Engineer: The target is the RNA polymerase sigma-24 subunit from the Terrabacteria group, possibly just one domain of it.

Target sequence: MALLQRYMDAVARVDIDAMVELVREDVVLTMPPNPFWFTSRDAMFAFIRPNLDPASPMFVGHWRTLPVRVNGQLGMAGYLQRPGTSVFRAQLIDVLRIEDGRVAQITTFEPHLFPAFGLPMTL

Starting nanobody, numbered sequentially like the target: QVQLVESGGGLVQAGGSLRLSCAASGFTISNADIHWYRQAPGKEREWVAAIRFFFGYTHYADSVKGRFTISRDNAKNTVYLQMNSLKPEDTAVYYCNVERPGGTGGLENYWGQGTQVTVSS

Here is the predicted structure of the unmutated complex.
Amino acid sequence: MALLQRYMDAVARVDIDAMVELVREDVVLTMPPNPFWFTSRDAMFAFIRPNLDPASPMFVGHWRTLPVRVNGQLGMAGYLQRPGTSVFRAQLIDVLRIEDGRVAQITTFEPHLFPAFGLPMTL
Amino acid sequence: QVQLVESGGGLVQAGGSLRLSCAASGFTISNADIHWYRQAPGKEREWVAAIRFFFGYTHYADSVKGRFTISRDNAKNTVYLQMNSLKPEDTAVYYCNVERPGGTGGLENYWGQGTQVTVSS
Repeated sequence: MALLQRYMDAVARVDIDAMVELVREDVVLTMPPNPFWFTSRDAMFAFIRPNLDPASPMFVGHWRTLPVRVNGQLGMAGYLQRPGTSVFRAQLIDVLRIEDGRVAQITTFEPHLFPAFGLPMTL
Repeated sequence: QVQLVESGGGLVQAGGSLRLSCAASGFTISNADIHWYRQAPGKEREWVAAIRFFFGYTHYADSVKGRFTISRDNAKNTVYLQMNSLKPEDTAVYYCNVERPGGTGGLENYWGQGTQVTVSS
């Protein structure tokens, strides 16, 4: 729970260095139903960083997060506010497996699953 | 095997329009990030536009924002770059690029051969 809260806080303030510290070097990231995955923290953040960095032309906007449990596992529901808009819209659910005090696996799900967990589609 | 084939380049007068196509095979375009880059002679390759797979958002370099539009047709497995209000400084070879997580868990990049765009003043 404490690790989940730190993960959520780092995402919400877009603190990439804090996010890197919370994740194992050998993290596995999967994004069902996409058939591809990452098995390296460096590769994962190289892929994600352009969307998170406000200086990037691919910056997606600002995040809010809510905790969720998915089949007993800890998760984070992410909501995205696109630049120039006021509404935070459902974007993803990250389900985390934690080992030795760090995130070992992330499974990222699409937002169509939000109603199944009683989550609102907007904030 | 992944293949990318660009087409639609040519000679056009300033103020004109062209539509570039990037036909993909060996993967499904909705599963990958698609980028357009361009390179003029003697210059470094410049990022132009992207459509990213997970959210479907489009992104543009400041130099083309409002003039260029990236889109995709999943049924044809093809990405487009609509280029309007073309300027001589848009003259370059345009490349389609795929970026995605690899089967080995790393990041993979694939490039097309490029298509020439020449904008006369």

Analyst: All structures and binding effects here come from computation rather than measurement.

Engineer: What does I34T/F54L/Y57F do to the nanobody?

Analyst: Predicted binding is essentially unchanged. In CDR2, F57 gives up tyrosine's hydrogen bond to target Q91 but still lies against V60, L80 and R82, suggesting the hydroxyl is dispensable. Position 54 trades target T108 for M31, and CDR1 position 34 has no lasting contact either way. The starting design remains the baseline.

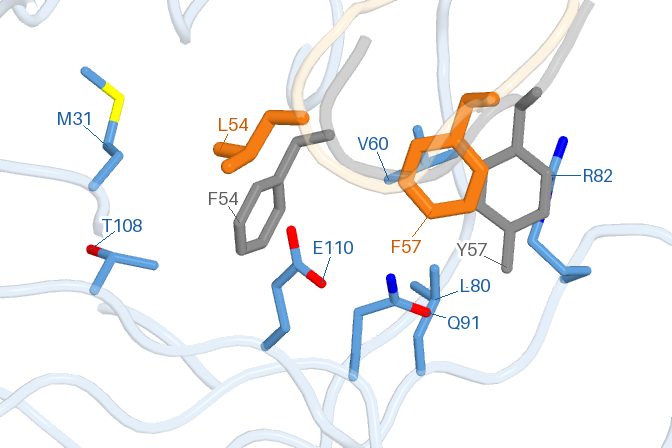
Y57F and F54L with target M31, V60, L80, R82, Q91 and T108, showing old side chains in gray, new ones in orange and target residues in blue. Here and below, any dashes link polar atoms that lie close in one sampled model; some don't hold up in repeat predictions, and the text doesn't count them.

Engineer: How about R52L/F55L/G106R?

Analyst: That is computed to be unfavorable. In CDR2, R52 hydrogen-bonds to target N51 and the backbone of F47; leucine cannot, and rests on target M58 instead. L55 keeps target Q91 but loses W63, while R106 in CDR3 only grazes target S40 and A43. The CDR2 losses may be responsible, though no mutation is isolated.

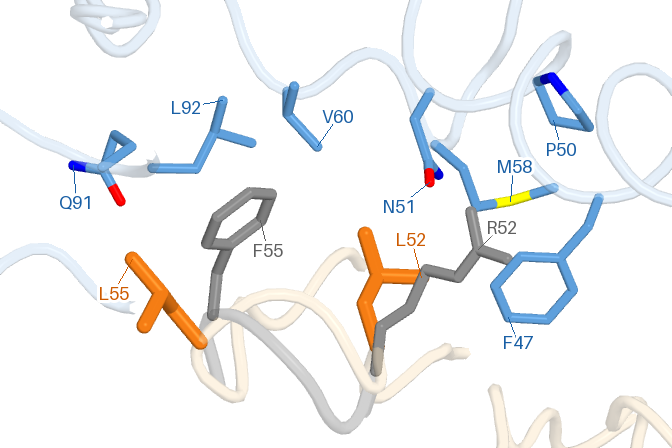
R52L and F55L with target F47, N51, M58 and Q91.

Engineer: And A50L/F53S/Y57R, all in CDR2?

Analyst: Predicted binding is sharply reduced, with no reliable placement on the target. In the baseline, A50 skims target M58, F53 sits against M31, N34 and F47, and Y57 covers V60 and L80. Putting polar side chains in place of these rings plausibly strips away hydrophobic packing.

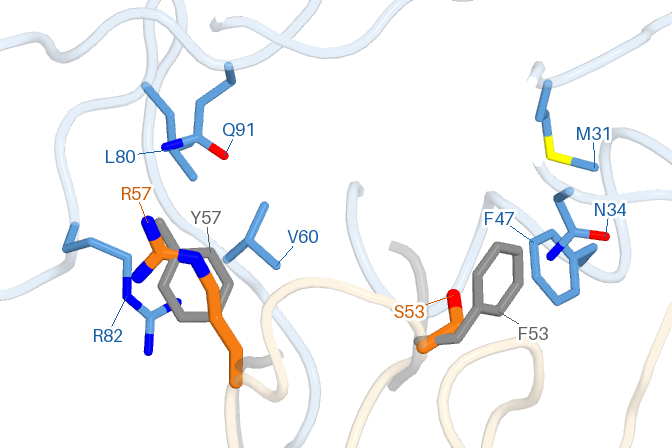
Y57R and F53S laid onto the baseline pose, with target M31, N34, F47, V60, L80 and R82.

Engineer: What happens with F54L alone?

Analyst: It makes no real difference to predicted binding. Where phenylalanine meets target T108, leucine meets F47 and I48. Its partners differ from those in the earlier F54L variant, so this hydrophobic position seems to have no fixed seat yet.

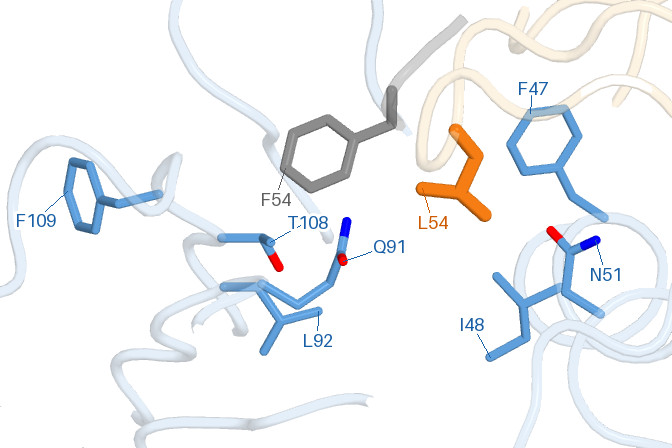
F54L with target F47, I48 and T108.

Engineer: What about A50M/Y57F/G102Q?

Analyst: Predicted binding stays about level. M50 reaches target M58 more fully than alanine, but the binder's H35 and framework W47 lose that same residue, so the changes may cancel. F57 retains target V60, L80 and Q91, and Q102 in CDR3 only brushes the surface.

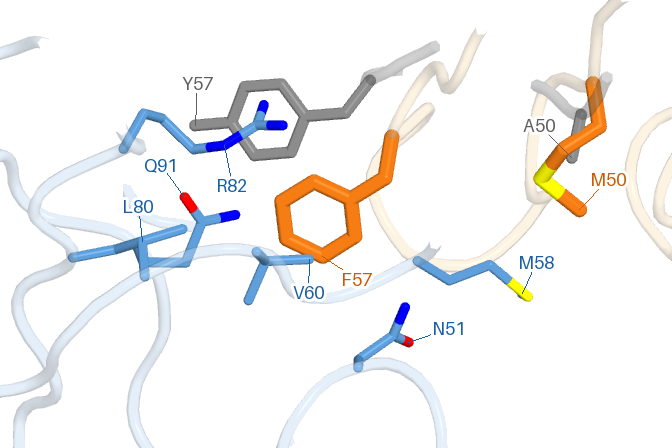
Y57F and A50M with target M58, V60, L80, R82 and Q91.

Engineer: Take P101V, in CDR3.

Analyst: It is computed to be strongly unfavorable, and the complex cannot be modelled with confidence. P101 nestles against the target's loop residues F36 and F38. Valine is also hydrophobic, so proline's backbone restraint may be what matters in this particular baseline.

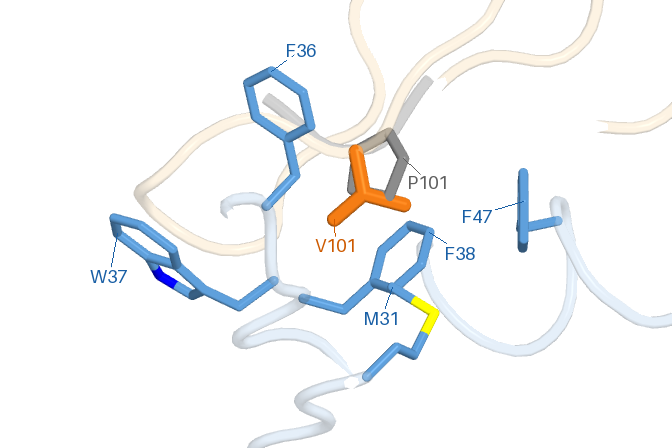
P101V laid onto the baseline pose, with target F36, F38 and F47.

Engineer: How does R52F fare?

Analyst: Predicted binding falls steeply, leaving no trustworthy pose. Phenylalanine cannot make arginine's hydrogen bonds to target N51 and the F47 backbone, and its rigid ring may fit poorly against that helix. This variant cannot separate lost bonds from crowding.

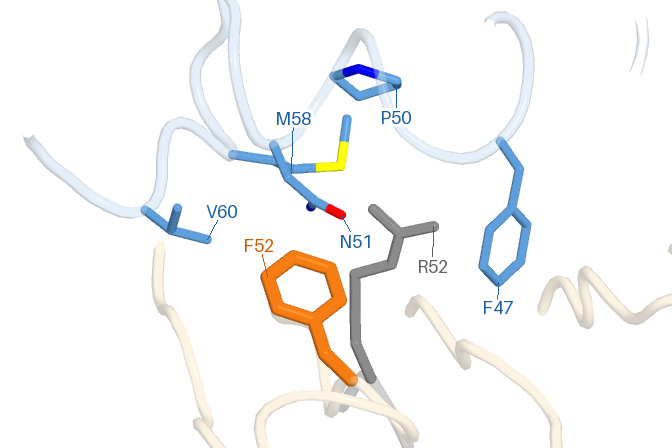
R52F with target F47, N51 and M58.

Engineer: Next is N31G/F53K/F55D.

Analyst: The combination is computed to be highly unfavorable, with no dependable binding geometry. Baseline N31 in CDR1 lies along target N34, P35 and F36, and glycine has no side chain to offer there. Charges also replace the rings facing target M31, F47 and W63, probably a poor match for those nonpolar surfaces.

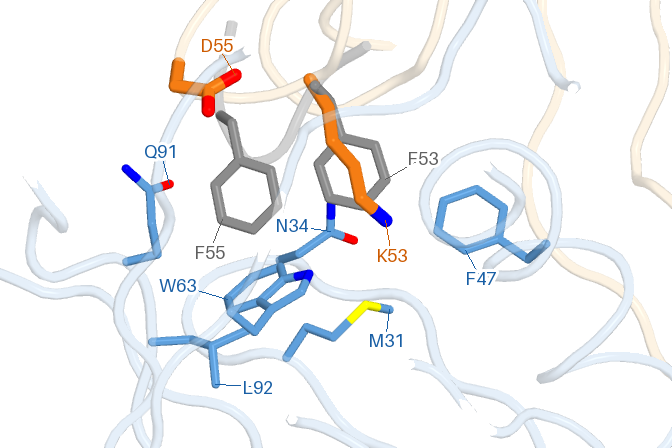
F53K and F55D laid onto the baseline pose, with target M31, N34, F47, W63 and Q91.

Engineer: What comes of T58W/R100F/G103M?

Analyst: Predicted binding is greatly reduced, and the nanobody's placement becomes uncertain. Originally R100 leans on target F36, while binder T58 and G103 just graze target R82 and W37, respectively. Added bulk could disturb the loops, but the contacts don't identify a cause.

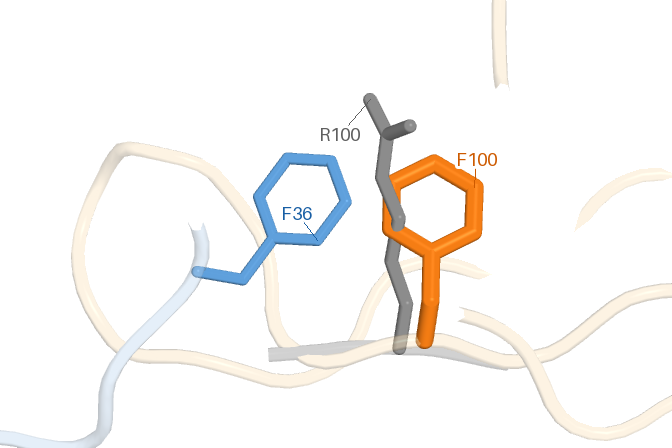
R100F with target F36.

Engineer: And F55I/G102D/G103S?

Analyst: The predicted effect is neutral. I55 keeps phenylalanine's target partners W63 and Q91 and adds V60, so a branched hydrophobic side chain appears adequate. In CDR3, D102 only skims target W37 and S103 makes no lasting contact, which may be why polar residues are tolerated there.

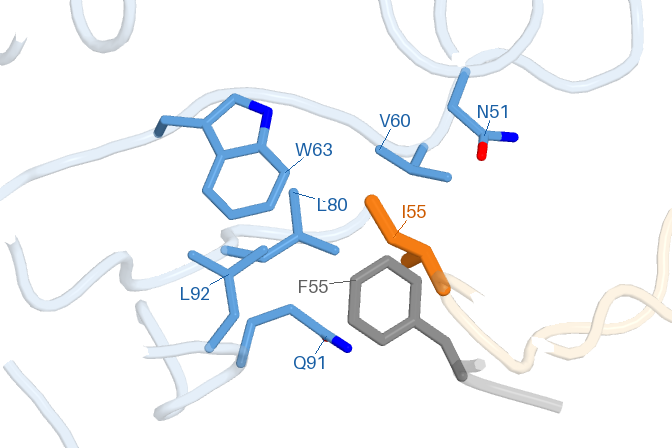
F55I with target V60, W63 and Q91.

Engineer: What does F53L do by itself?

Analyst: It leaves predicted binding about the same. Leucine loses target N34 but holds M31 and F47, and the binder picks up contacts elsewhere, including E99 with target F47. Hydrophobic character seems to matter more here than aromaticity.

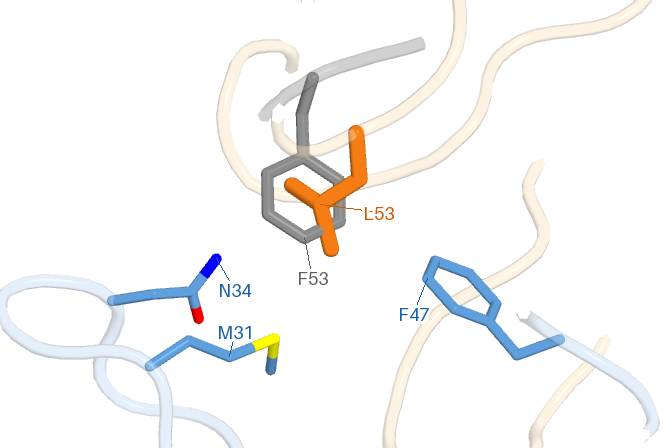
F53L with target M31, N34 and F47.

Engineer: How about F53I/Y57F/R100D?

Analyst: Predicted binding drops a long way. The pose shifts, and I53 meets target F36 and F47 but no longer M31. Both position 100 and binder P101 lose target F36, although F57 keeps V60, L80 and Q91. Y57F is tolerated in earlier variants, so suspicion falls on isoleucine's branched shape or aspartate's short, charged side chain.

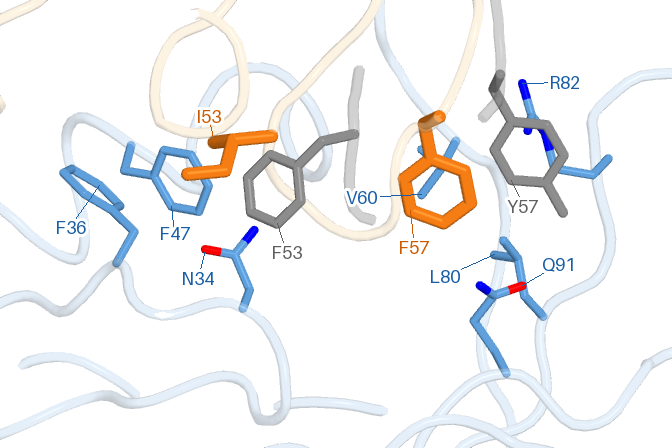
Y57F and F53I with target F36, F47, V60, L80 and Q91.

Engineer: Then D33Y/R52A/F53P?

Analyst: It is computed to be very unfavorable, and no convincing complex emerges. All these positions contact target F47 in the baseline. Tyrosine adds bulk in CDR1, alanine removes hydrogen bonds, and proline replaces a ring while constraining the CDR2 backbone. Their individual effects can't be separated.

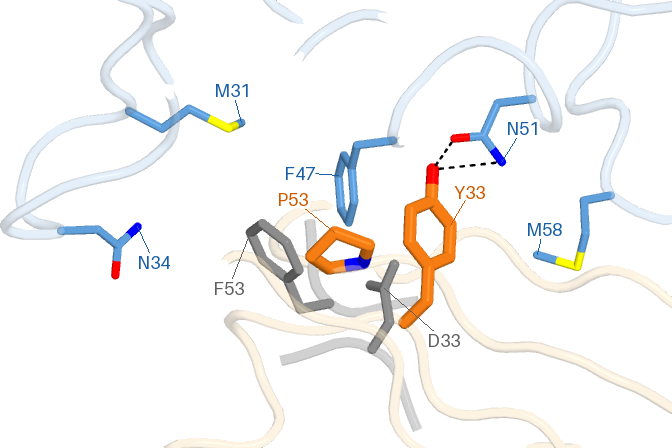
D33Y and F53P with target M31, N34 and F47.

Engineer: What about R52A/Y57F/P101V?

Analyst: Predicted binding is improved, and this becomes the baseline. A52 gives up arginine's hydrogen bonds and only brushes target N51 and M58, while binder F54 now reaches target V60 and W63. F57 keeps its surroundings without the bond to target Q91. V101 retains target F36 and F38 and adds F47.

Engineer: Yet P101V alone is computed to be unfavorable.

Analyst: Yes, so context matters. Perhaps alanine leaves room for hydrophobic repacking that leucine or phenylalanine at 52 would block, but only the combination can be credited.

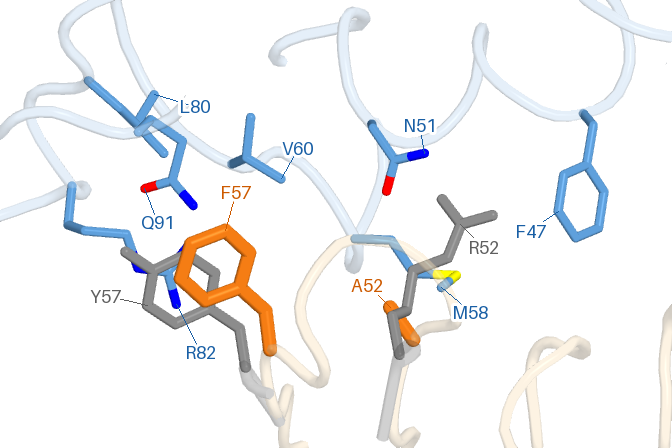
Y57F and R52A with target F47, N51, M58, V60, L80, R82 and Q91.

Engineer: What does I34T do on that baseline?

Analyst: It is computed to be favorable and is carried forward. Neither isoleucine nor threonine makes a lasting target contact, so the contacts don't explain it. An indirect effect on how CDR1 sits is possible.

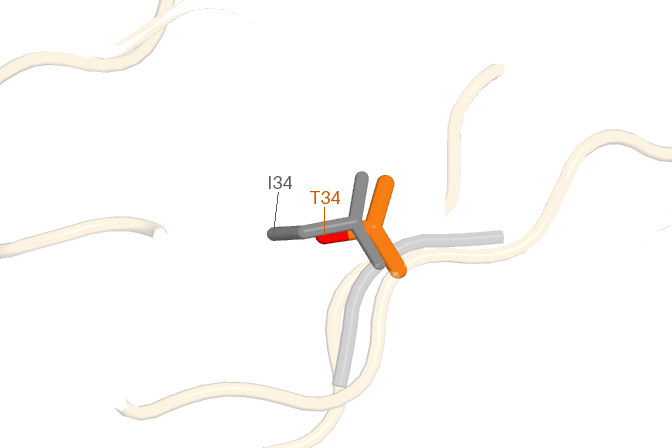
I34T, with no target residue close enough to be drawn.

Engineer: And A32S/E99V/G105K?

Analyst: Predicted binding improves, making this the new baseline. In CDR3, E99 only skims target F47, whereas V99 sits against it, and a nonpolar side chain should suit that ring better than a carboxylate. S32 in CDR1 lightly touches the same ring, and K105 loses glycine's slight contact with target A43. Valine is a plausible contributor, though it isn't isolated.

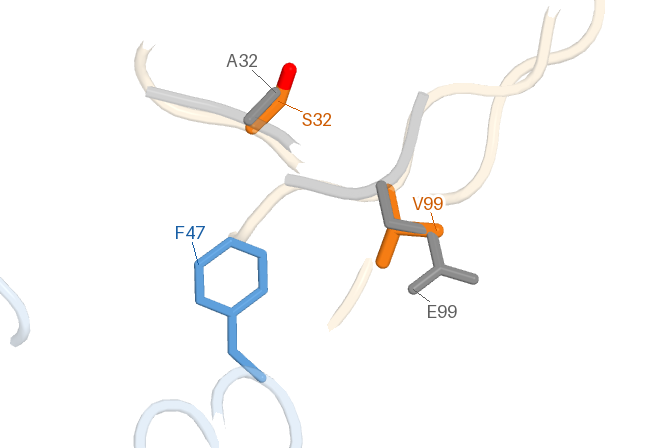
E99V and A32S with target F47.

Engineer: How does A52R/F54E/F57L fare?

Analyst: Predicted binding is severely reduced, with no credible pose, so the baseline stands. F54 by now lies among target N51, V60, W63 and L92, a largely nonpolar site likely to disfavor glutamate. Arginine at 52 may crowd that arrangement, and leucine offers less surface than F57 to target V60, L80, R82 and Q91.

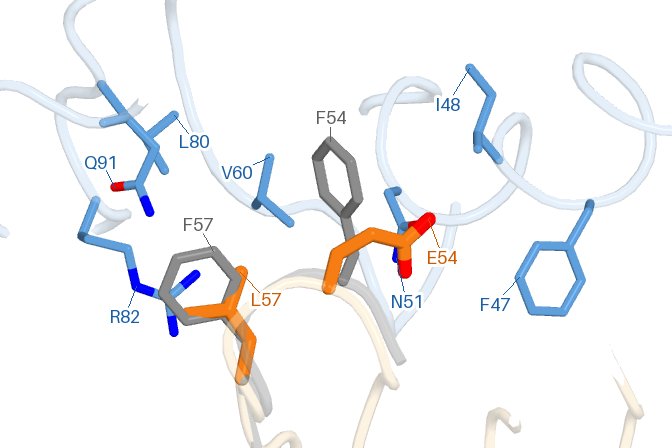
F54E and F57L laid onto the baseline pose, with target F47, N51, V60, L80, R82 and Q91.

Engineer: Which design is best overall?

Analyst: The one carrying A32S/I34T/R52A/Y57F/E99V/P101V/G105K. Its predicted binding is far better than the start's, and its interface is modelled confidently.

Final sequence: QVQLVESGGGLVQAGGSLRLSCAASGFTISNSDTHWYRQAPGKEREWVAAIAFFFGFTHYADSVKGRFTISRDNAKNTVYLQMNSLKPEDTAVYYCNVVRVGGTKGLENYWGQGTQVTVSS

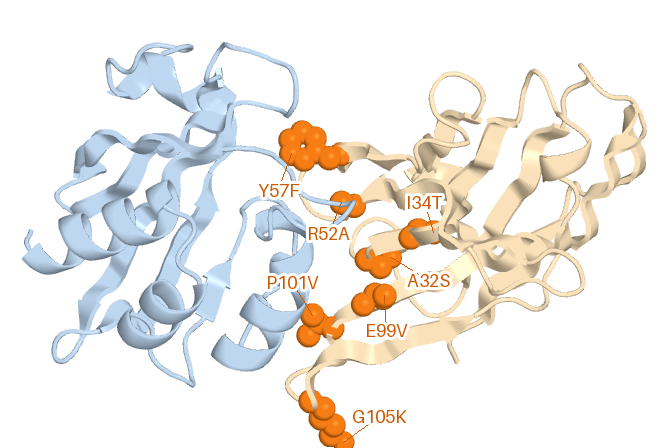
The whole final complex, with the target pale blue, the binder pale orange and side chains that differ from the start as orange spheres.

Engineer: So what does this target want from a binder?

Analyst: The predictions favor hydrophobic coverage of neighboring patches. Around the target's helical F47 and nearby M31, F36 and F38, that means binder F53, V99, V101 and L107. Across target V60, W63, L80, Q91 and L92, it means the CDR2 phenylalanines at 54, 55 and 57. Leucine at 53 or 54 and isoleucine at 55 are tolerated in the starting background. Binder D33, H35, W47, A50 and H59 line the target's P57–M58 loop, with H59 hydrogen-bonding to the P57 backbone, while binder N31 hydrogen-bonds to target N34.

They also favor threonine at binder position 34, and alanine at 52 together with F57 and V101. They argue against P101V alone in the starting design and bulky hydrophobic residues at 52. Charges at 53, 54, 55 or 57 and replacements for R100 also look risky, though that evidence comes only from combined mutations.